How can an antibody grip a surface where long, positively charged side chains sit beside a short strand with exposed backbone? Burying either kind of group costs it its water, so a binder must supply polar partners while still packing closely. This is the problem posed by a site on a DUF6585 family protein from Actinomycetes, shown here as what may be one domain.

Target: MQRAVTDAQLPQALAALQAGHRLVFGELWMTWFEVGSPRKSGPWTQVNQVSISDGRLSVDVVGRWFALTSALVSDIPNFLIFEALATHLSRVHGGSRH

Starting antibody Fv: VH: EVQLVESGGGLVQPGGSLRLSCAASGFTISDYEMHWVRQAPGKGLEWVASIDLEEDSISYADSVKGRFTISADTSKNTAYLQMNSLRAEDTAVYYCARGHIYISGDGDLLFFPYWGQGTLVTVSS VL: DIQMTQSPSSLSASVGDRVTITCRASQSIYNLLAWYQQKPGSAPSLLIYSASILQSGVPSRFSGSRSGTDFTLTISSLQPEDFATYYCQQSYSGSPLTFGQGTKVEIK

The two are predicted to dock like this:
């Protein structure tokens, strides 16, 4: 049920990003080119990993000891959409490492 | 809603002291970089000081080192700028600003999406 | 230290004009530059960061670009609310944060 709802919303969210819209997930936000929190932001090319551990989502960045964000999954509205988009965009923009 | 409200400006004689306050609402200051930026009447902007409670770092402009002290009281969600040994060239509107870091492959940009309204400090005999 | 030199110091323009303001860095700062607008009696307001990225809520008539160490802020069709002073700002690592001296845009 949740995955079916997420799958139905994901194409619309991707289209919105490609049209230049900003998507908001509580305090987190993203565009086609960048991801942000209230304190830090950056282009998807600087994101090396999006991970979940101990109920927290972390967006890790290349060459930094700090994460761009670390947030409780429960504080992220539409978390599954956020995770799917972040994983996709970080791969699309950073996939040249292979 | 993010708000920053400065207070504590006024008229002070050279050599005097003044403490500015920046009351924050809509966020917790211990999670962010807080900055002071000043503007002399009819002049441009000059960065003054920063505090990052999360990273335990404090920085000052060379023009104020040794005279100004930035601090914060997390229980009041307020940042402070203690200004000692004031000089005429310290006359300015003092703004409190919240920093944001844009992380890029070529380096990090610190910039200020949120500012207070400013408080005027006049240093005059 | 990195110096930011804006030009012109002031300009006069009419509503509807295309306005360009230039900021030159004394060394390479890549795209690590922000633009601010300031109206009299108010705090600065962020327009652009990373040389060309529009801050949320800023009208699309504002744009920024870079050529080497020269950065340009463009207002494609000047509006009455755009008469203000504009500042560039850098914070490239290892150097103190600095602003340009400002460019005042006045009504003709």
């Amino acid at each position: 049920m949740q995955r079916a709802v997420t799958d139905a919303q994901l194409p619309q969210a991707l289209a919105a990003l490609q049209a230049g819209h900003r998507l908001v997930f509580g305090e987190l936000w993203m565009t086609w080119f960048e991801v942000g929190s209230p304190r830090k932001s950056g282009p998807w090319t600087q994101v090396n990993q999006v991970s979940i551990s101990d109920g927290r989502l972390s967006v890790d960045v290349v060459g930094r000891w700090f994460a761009l964000t670390s947030a409780l999954v429960s504080d992220i509205p539409n978390f599954l959409i956020f995770e799917a988009l972040a994983t996709h965009l970080s791969r699309v923009h950073g996939g040249s490492r292979h | 809603e993010v708000q920053l409200v400065e207070s504590g400006g006024g008229l002070v004689q050279p050599g005097g002291s003044l403490r500015l306050s920046c009351a924050a609402s809509g966020f917790t200051i211990s999670d962010y970089e807080m900055h002071w930026v000043r503007q002399a009447p009819g002049k441009g902007l000059e960065w003054v000081a920063s505090i990052d409670l999360e990273e335990d770092s404090i920085s000052y402009a060379d023009s104020v080192k040794g005279r100004f002290t930035i601090s914060a009281d997390t229980s009041k969600n307020t940042a402070y700028l203690q200004m000692n040994s004031l000089r005429a060239e310290d006359t300015a509107v003092y703004y409190c600003a919240r920093g944001h870091i844009y992380i890029s492959g070529d380096g990090d940009l610190l910039f200020f999406p949120y500012w207070g309204q400013g408080t005027l400090v006049t240093v005059s005999s | 230290d990195i110096q930011m030199t804006q030009s012109p110091s002031s300009l006069s323009a009419s509503v509807g004009d295309r306005v360009t303001i230039t900021c030159r860095a004394s060394q390479s700062i890549y795209n690590l530059l922000a633009w601010y607008q300031q109206k009299p009696g108010s705090a600065p307001s962020l327009l652009i960061y990373s040389a060309s990225i529009l801050q949320s809520g800023v009208p699309s008539r504002f744009s920024g670009s870079r050529s080497g160490t020269d950065f340009t802020l463009t207002i494609s069709s000047l509006q009455p609310e755009d008469f203000a002073t504009y500042y560039c700002q850098q914070s490239y690592s290892g150097s103190p944060l600095t602003f340009g001296q400002g460019t005042k845009v006045e009504i003709k």

Every effect reported here rests on a computed assessment of a modelled interface, and neither structures nor outcomes are measured. Residues are numbered sequentially along each chain. Antibody residues are marked heavy or light, and the rest are the target's.

At the start, heavy CDR-H3 runs along the target from loop residues P38 and R39 through strand residues K40 to P43, and also reaches R64. Each variant is compared with the baseline, the best design so far.

## Variant 1

Would heavy H100I/Y102W make a stronger or weaker binder?

Result: Much weaker, by prediction. In CDR-H3, heavy H100 hydrogen-bonds to S41 and the P38 backbone, whereas isoleucine keeps only the packing against R39 and K40. Heavy W102 retains the tyrosine's contacts and adds E34. The lost hydrogen bonds are a plausible cause, though neither substitution is tested alone.

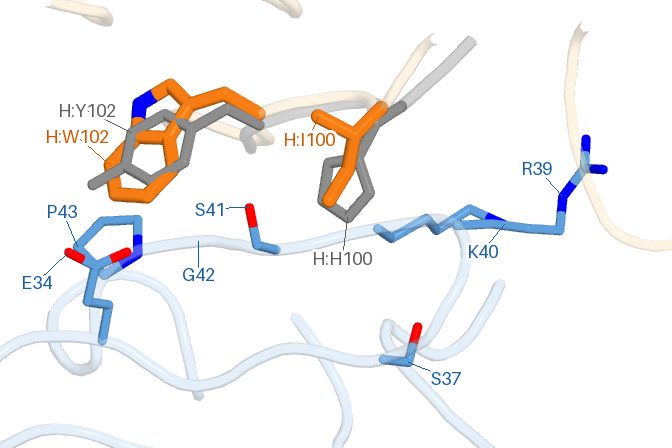
Heavy H100I/Y102W near E34 and R39 to P43, with old side chains gray, new ones orange and target residues blue. Dashes in these pictures mark polar contacts in a single prediction; the text counts only contacts that most of the models share.

## Variant 2

How does heavy Y102A/G105T affect complex formation?

Result: It is predicted to be strongly disfavoured. The heavy Y102 ring lies over S41, G42 and P43, while alanine only grazes S41. Heavy 105, further along CDR-H3, hardly reaches Q46 either way, so uncovering the strand is the likelier cost.

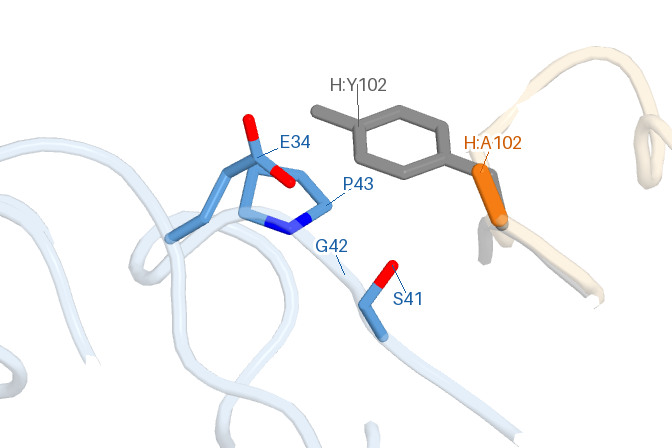
Heavy Y102A beside E34, S41, G42 and P43.

## Variant 3

Does heavy Y102D/G105R give the target a stronger partner?

Result: No, a far weaker one is predicted. The model cannot place this variant reliably, so its contacts are unknown. Replacing a ring with a short acid near E34 could plausibly cost packing and add repulsion.

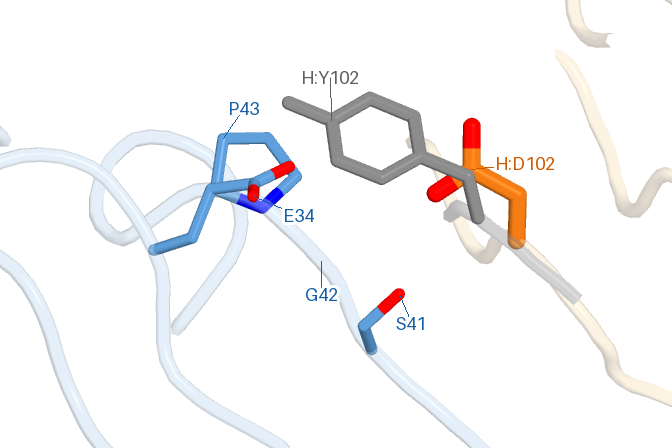
Heavy Y102D with E34, S41, G42 and P43.

## Variant 4

Is the binder stronger or weaker with heavy D31H/S104T?

Result: Stronger in the model, and this becomes the baseline. Heavy 31 in CDR-H1 and heavy 104 in CDR-H3 keep their backbone hydrogen bonds to R39 and R64, respectively. Heavy Y102 gains a hydrogen bond to E34, which may reflect a better-seated loop.

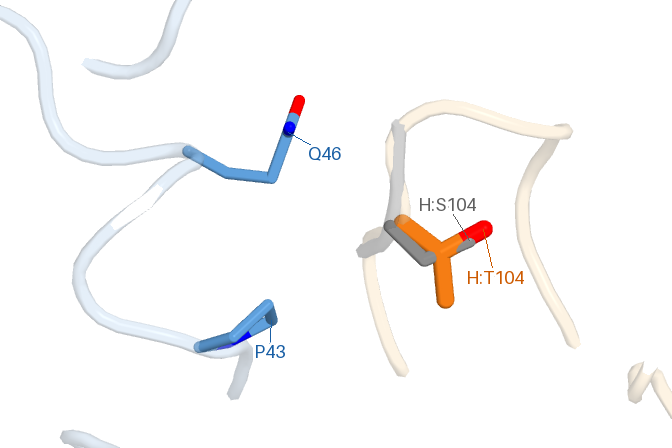
Heavy S104T near P43 and Q46.

## Variant 5

What does heavy Y32F/G105K do to complex formation?

Result: It is predicted to be favoured, and both substitutions carry forward. In CDR-H1, heavy F32 rests against P38 and R39 as tyrosine does, so the hydroxyl seems dispensable. Heavy K105 stays at the fringe of Q46, and heavy E54 loses its salt bridge to R39. These contacts do not explain the gain.

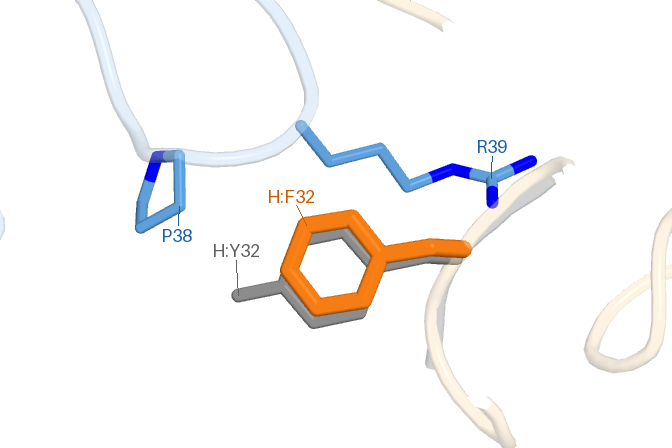
Heavy Y32F against P38 and R39.

## Variant 6

Could heavy D52S/T104H provide a stronger partner?

Result: No, a computed equivalent, so the baseline stays. Serine gives up the salt bridge from heavy D52 in CDR-H2 to R39, but heavy E33 and E55 form new ones. Neighbouring acids seem able to cover for each other. Heavy H104 keeps the backbone bond to R64.

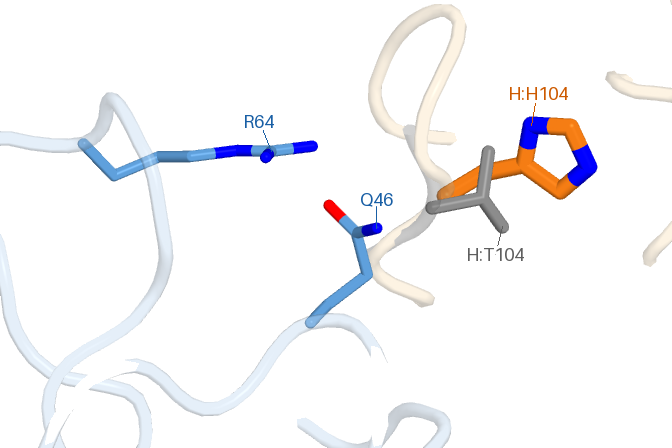
Heavy T104H near Q46 and R64.

## Variant 7

Would heavy I103D with light S56N strengthen or weaken binding?

Result: Weaken it, by prediction. At CDR-H3 position 103, aspartate gains salt bridges to K40 and R64 and keeps the backbone bond to S41, but loses isoleucine's contact with V61. The new charge pairs may not repay lost nonpolar packing and the cost of dehydrating an acid. Light 56 in CDR-L2 only brushes R22 in both forms.

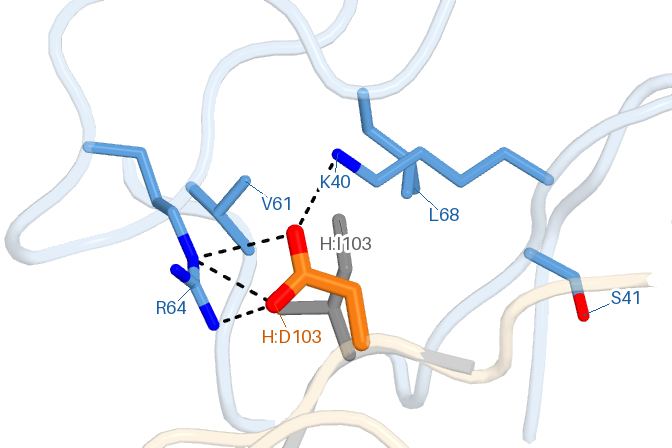
Heavy I103D among K40, S41, V61, R64 and L68.

## Variant 8

How does complex formation respond to heavy E33A with light S56A?

Result: It is predicted to be essentially unaffected, and the baseline stands. Before and after, heavy 33 in CDR-H1 scarcely meets R39, and light 56 scarcely meets R22. Heavy E55 picks up a salt bridge to R39, perhaps offsetting losses at heavy H31 and I103.

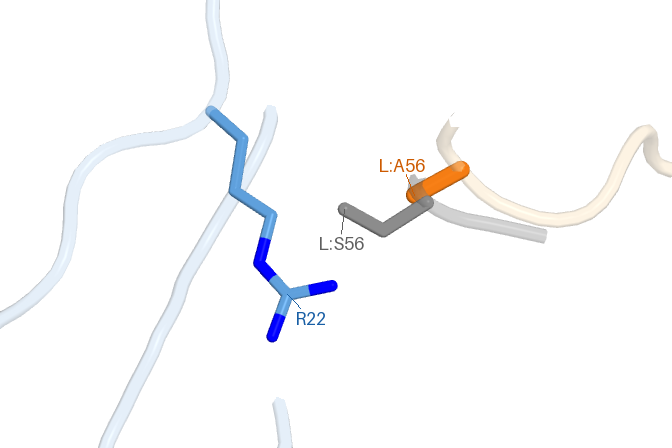
Light S56A near R22.

## Variant 9

Does the target get a stronger partner from heavy G99V with light Y49L?

Result: Yes, a stronger one is predicted, and it becomes the baseline. Heavy 99 in CDR-H3 makes no consistent target contact either way, and light framework position 49 loses its hydrogen bond to E34. Meanwhile, heavy E55 in CDR-H2 forms salt bridges to both R39 and K40. The benefit may be indirect, through a shift in how the loops sit.

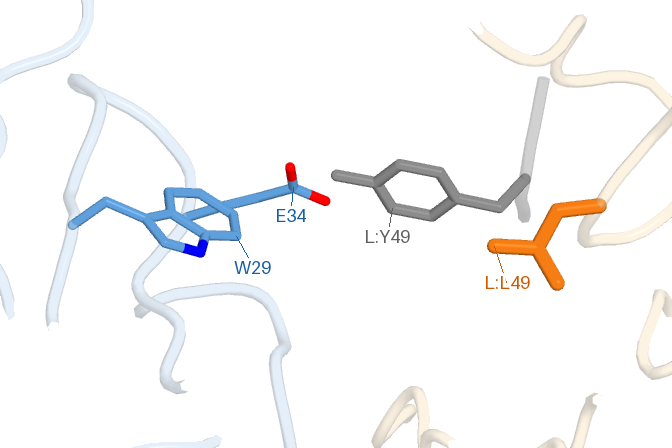
Light Y49L near W29 and E34.

## Variant 10

Is heavy I101M/D108N a stronger or weaker binder?

Result: Far weaker in the model. Within CDR-H3, heavy M101 keeps the backbone bonds to R39 and S41 but loses isoleucine's packing on K40. Heavy N108 reduces a salt bridge with R64 to a hydrogen bond, and heavy E55 loses both its bridges. Any of these losses could contribute.

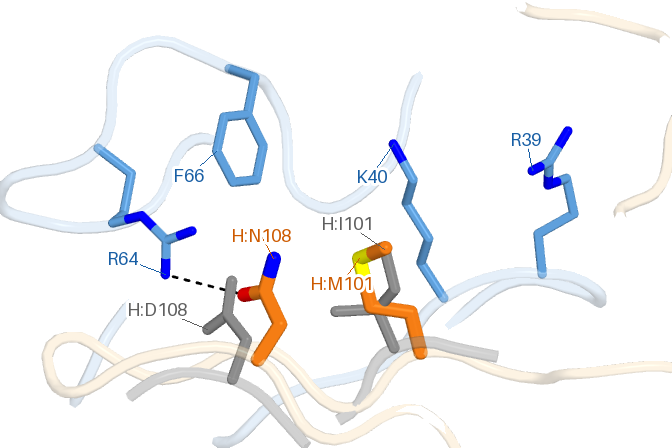
Heavy I101M/D108N with R39, K40, R64 and F66.

## Variant 11

What happens to complex formation with heavy T104N/G107Y?

Result: It is predicted to be heavily disfavoured. Heavy N104 loses the backbone bond to R64, which heavy Y107 makes instead, and heavy E55 lets go of K40 and F66. Replacing a flexible glycine with a bulky ring may reshape CDR-H3.

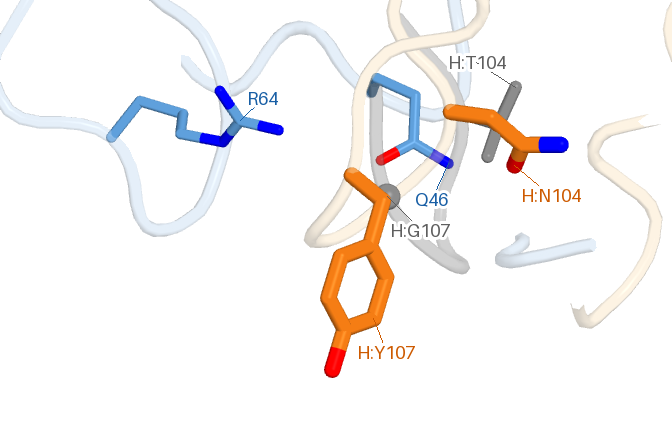
Heavy T104N/G107Y near Q46 and R64.

## Variant 12

Would heavy D52R/D108N offer a stronger partner?

Result: No, a much weaker one is expected. Heavy 52 loses its salt bridge to R39 and brings a like charge nearby, while heavy N108 again only hydrogen-bonds to R64. Both variants containing heavy D108N fare badly, suggesting that this charge matters, although it is never removed alone.

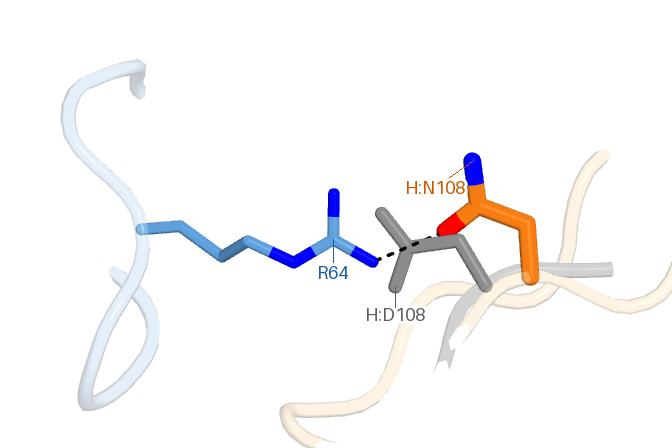
Heavy D108N beside R64.

## Variant 13

Does heavy E54Y/T104L make binding stronger or weaker?

Result: Weaker, as modelled. In CDR-H2, heavy Y54 packs against R39, which the glutamate only skims. Heavy L104 keeps its backbone bond and adds contact with P43 and Q46. However, heavy E55 loses its bridges to R39 and K40, which may outweigh the extra packing.

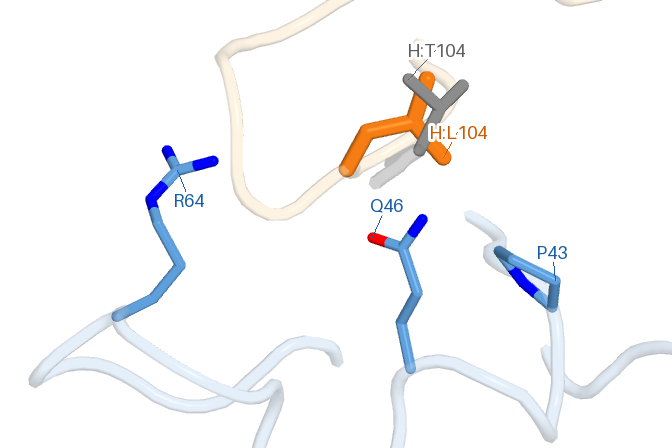
Heavy T104L with P43, Q46 and R64.

## Variant 14

How does heavy H100Y/Y102H influence complex formation?

Result: It is predicted to be about unchanged, so the baseline stays. Heavy Y100 trades histidine's hydrogen bonds for new ones to the S37 and K40 backbone, and packs along P38 to S41. Heavy H102 gives up E34 and the strand packing but hydrogen-bonds to S41. The two polar rings may compensate for each other.

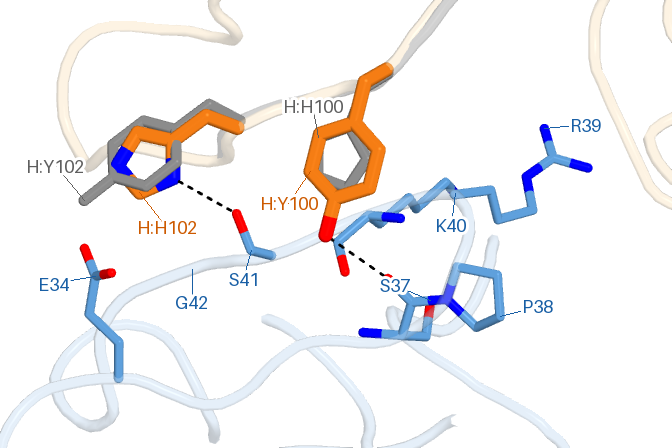
Heavy H100Y/Y102H beside E34 and S37 to G42.

## Variant 15

Does heavy H31D/K105E yield a stronger partner?

Result: No, a comparable one is predicted, and the baseline holds. Heavy 31 still bonds to R39 through its backbone, and heavy 105 remains marginal to Q46. Tolerance of this charge shift hints that the earlier gains owe more to heavy S104T and Y32F, though neither is isolated.

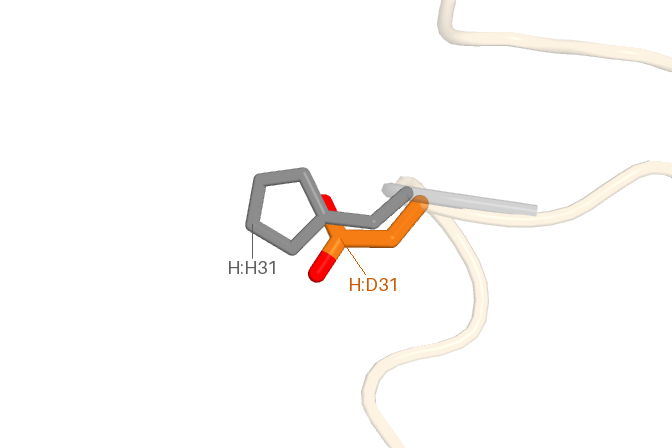
Close-up of heavy H31D, with no target residue near enough to draw.

## Variant 16

With heavy E55D/Y102F, is the binder stronger or weaker?

Result: Much weaker, by prediction. The shorter heavy D55 loses steady contact with R39, K40 and F66. Heavy F102 still covers G42 but lacks the hydroxyl that bonds to E34. Both substitutions look conservative, yet each removes a polar interaction, and their shares cannot be separated.

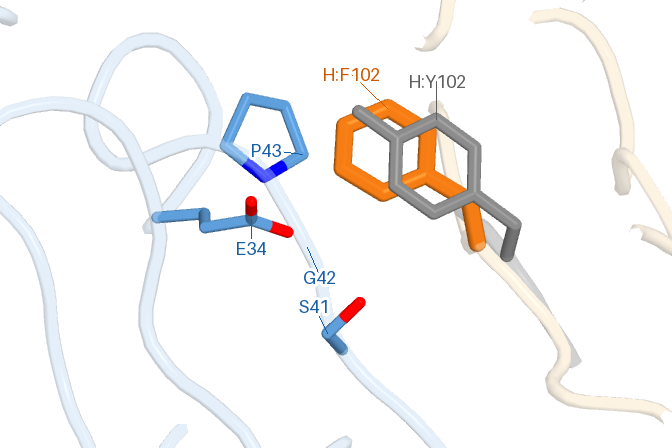
Heavy Y102F beside E34, S41, G42 and P43.

## The overall best design

Variant 9 is the best, combining heavy D31H/Y32F/G99V/S104T/G105K with light Y49L. Its interface is modelled with confidence, and it is predicted to bind far better than the start.

Final sequence: VH: EVQLVESGGGLVQPGGSLRLSCAASGFTISHFEMHWVRQAPGKGLEWVASIDLEEDSISYADSVKGRFTISADTSKNTAYLQMNSLRAEDTAVYYCARVHIYITKDGDLLFFPYWGQGTLVTVSS VL: DIQMTQSPSSLSASVGDRVTITCRASQSIYNLLAWYQQKPGSAPSLLILSASILQSGVPSRFSGSRSGTDFTLTISSLQPEDFATYYCQQSYSGSPLTFGQGTKVEIK

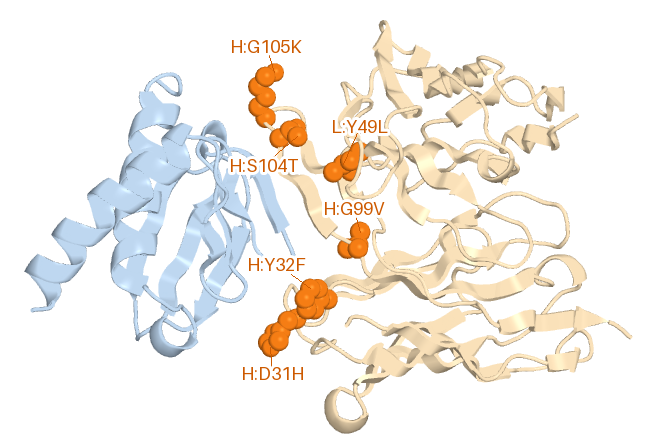
The final complex, with the target pale blue, the binder pale orange and side chains that differ from the start as orange spheres.

## What does this target want?

The predictions favour a CDR-H3 that pairs its backbone with R39 and S41 through heavy 101 and 103. Isoleucine suits both positions, packing on K40 and, from heavy 103, on V61 and L68. At heavy 100 and 102 they favour rings that can hydrogen-bond, either histidine then tyrosine or the reverse.

Around this core, they favour heavy F32 against P38 and R39, threonine at heavy 104 with its backbone bonded to R64, and well-placed acids: heavy D108 for R64, and heavy E55 for R39 and K40, supported by the more replaceable D52. Heavy 31, 33 and 105 and light 56 appear tolerant.

Since substitutions come in pairs, the cautions are inferences. The predictions argue against a small residue at heavy 102, lost hydrogen bonding at heavy 100, an acid at heavy 103, bulk at heavy 107, a positive charge at heavy 52, and shortening heavy E55 or neutralising heavy D108.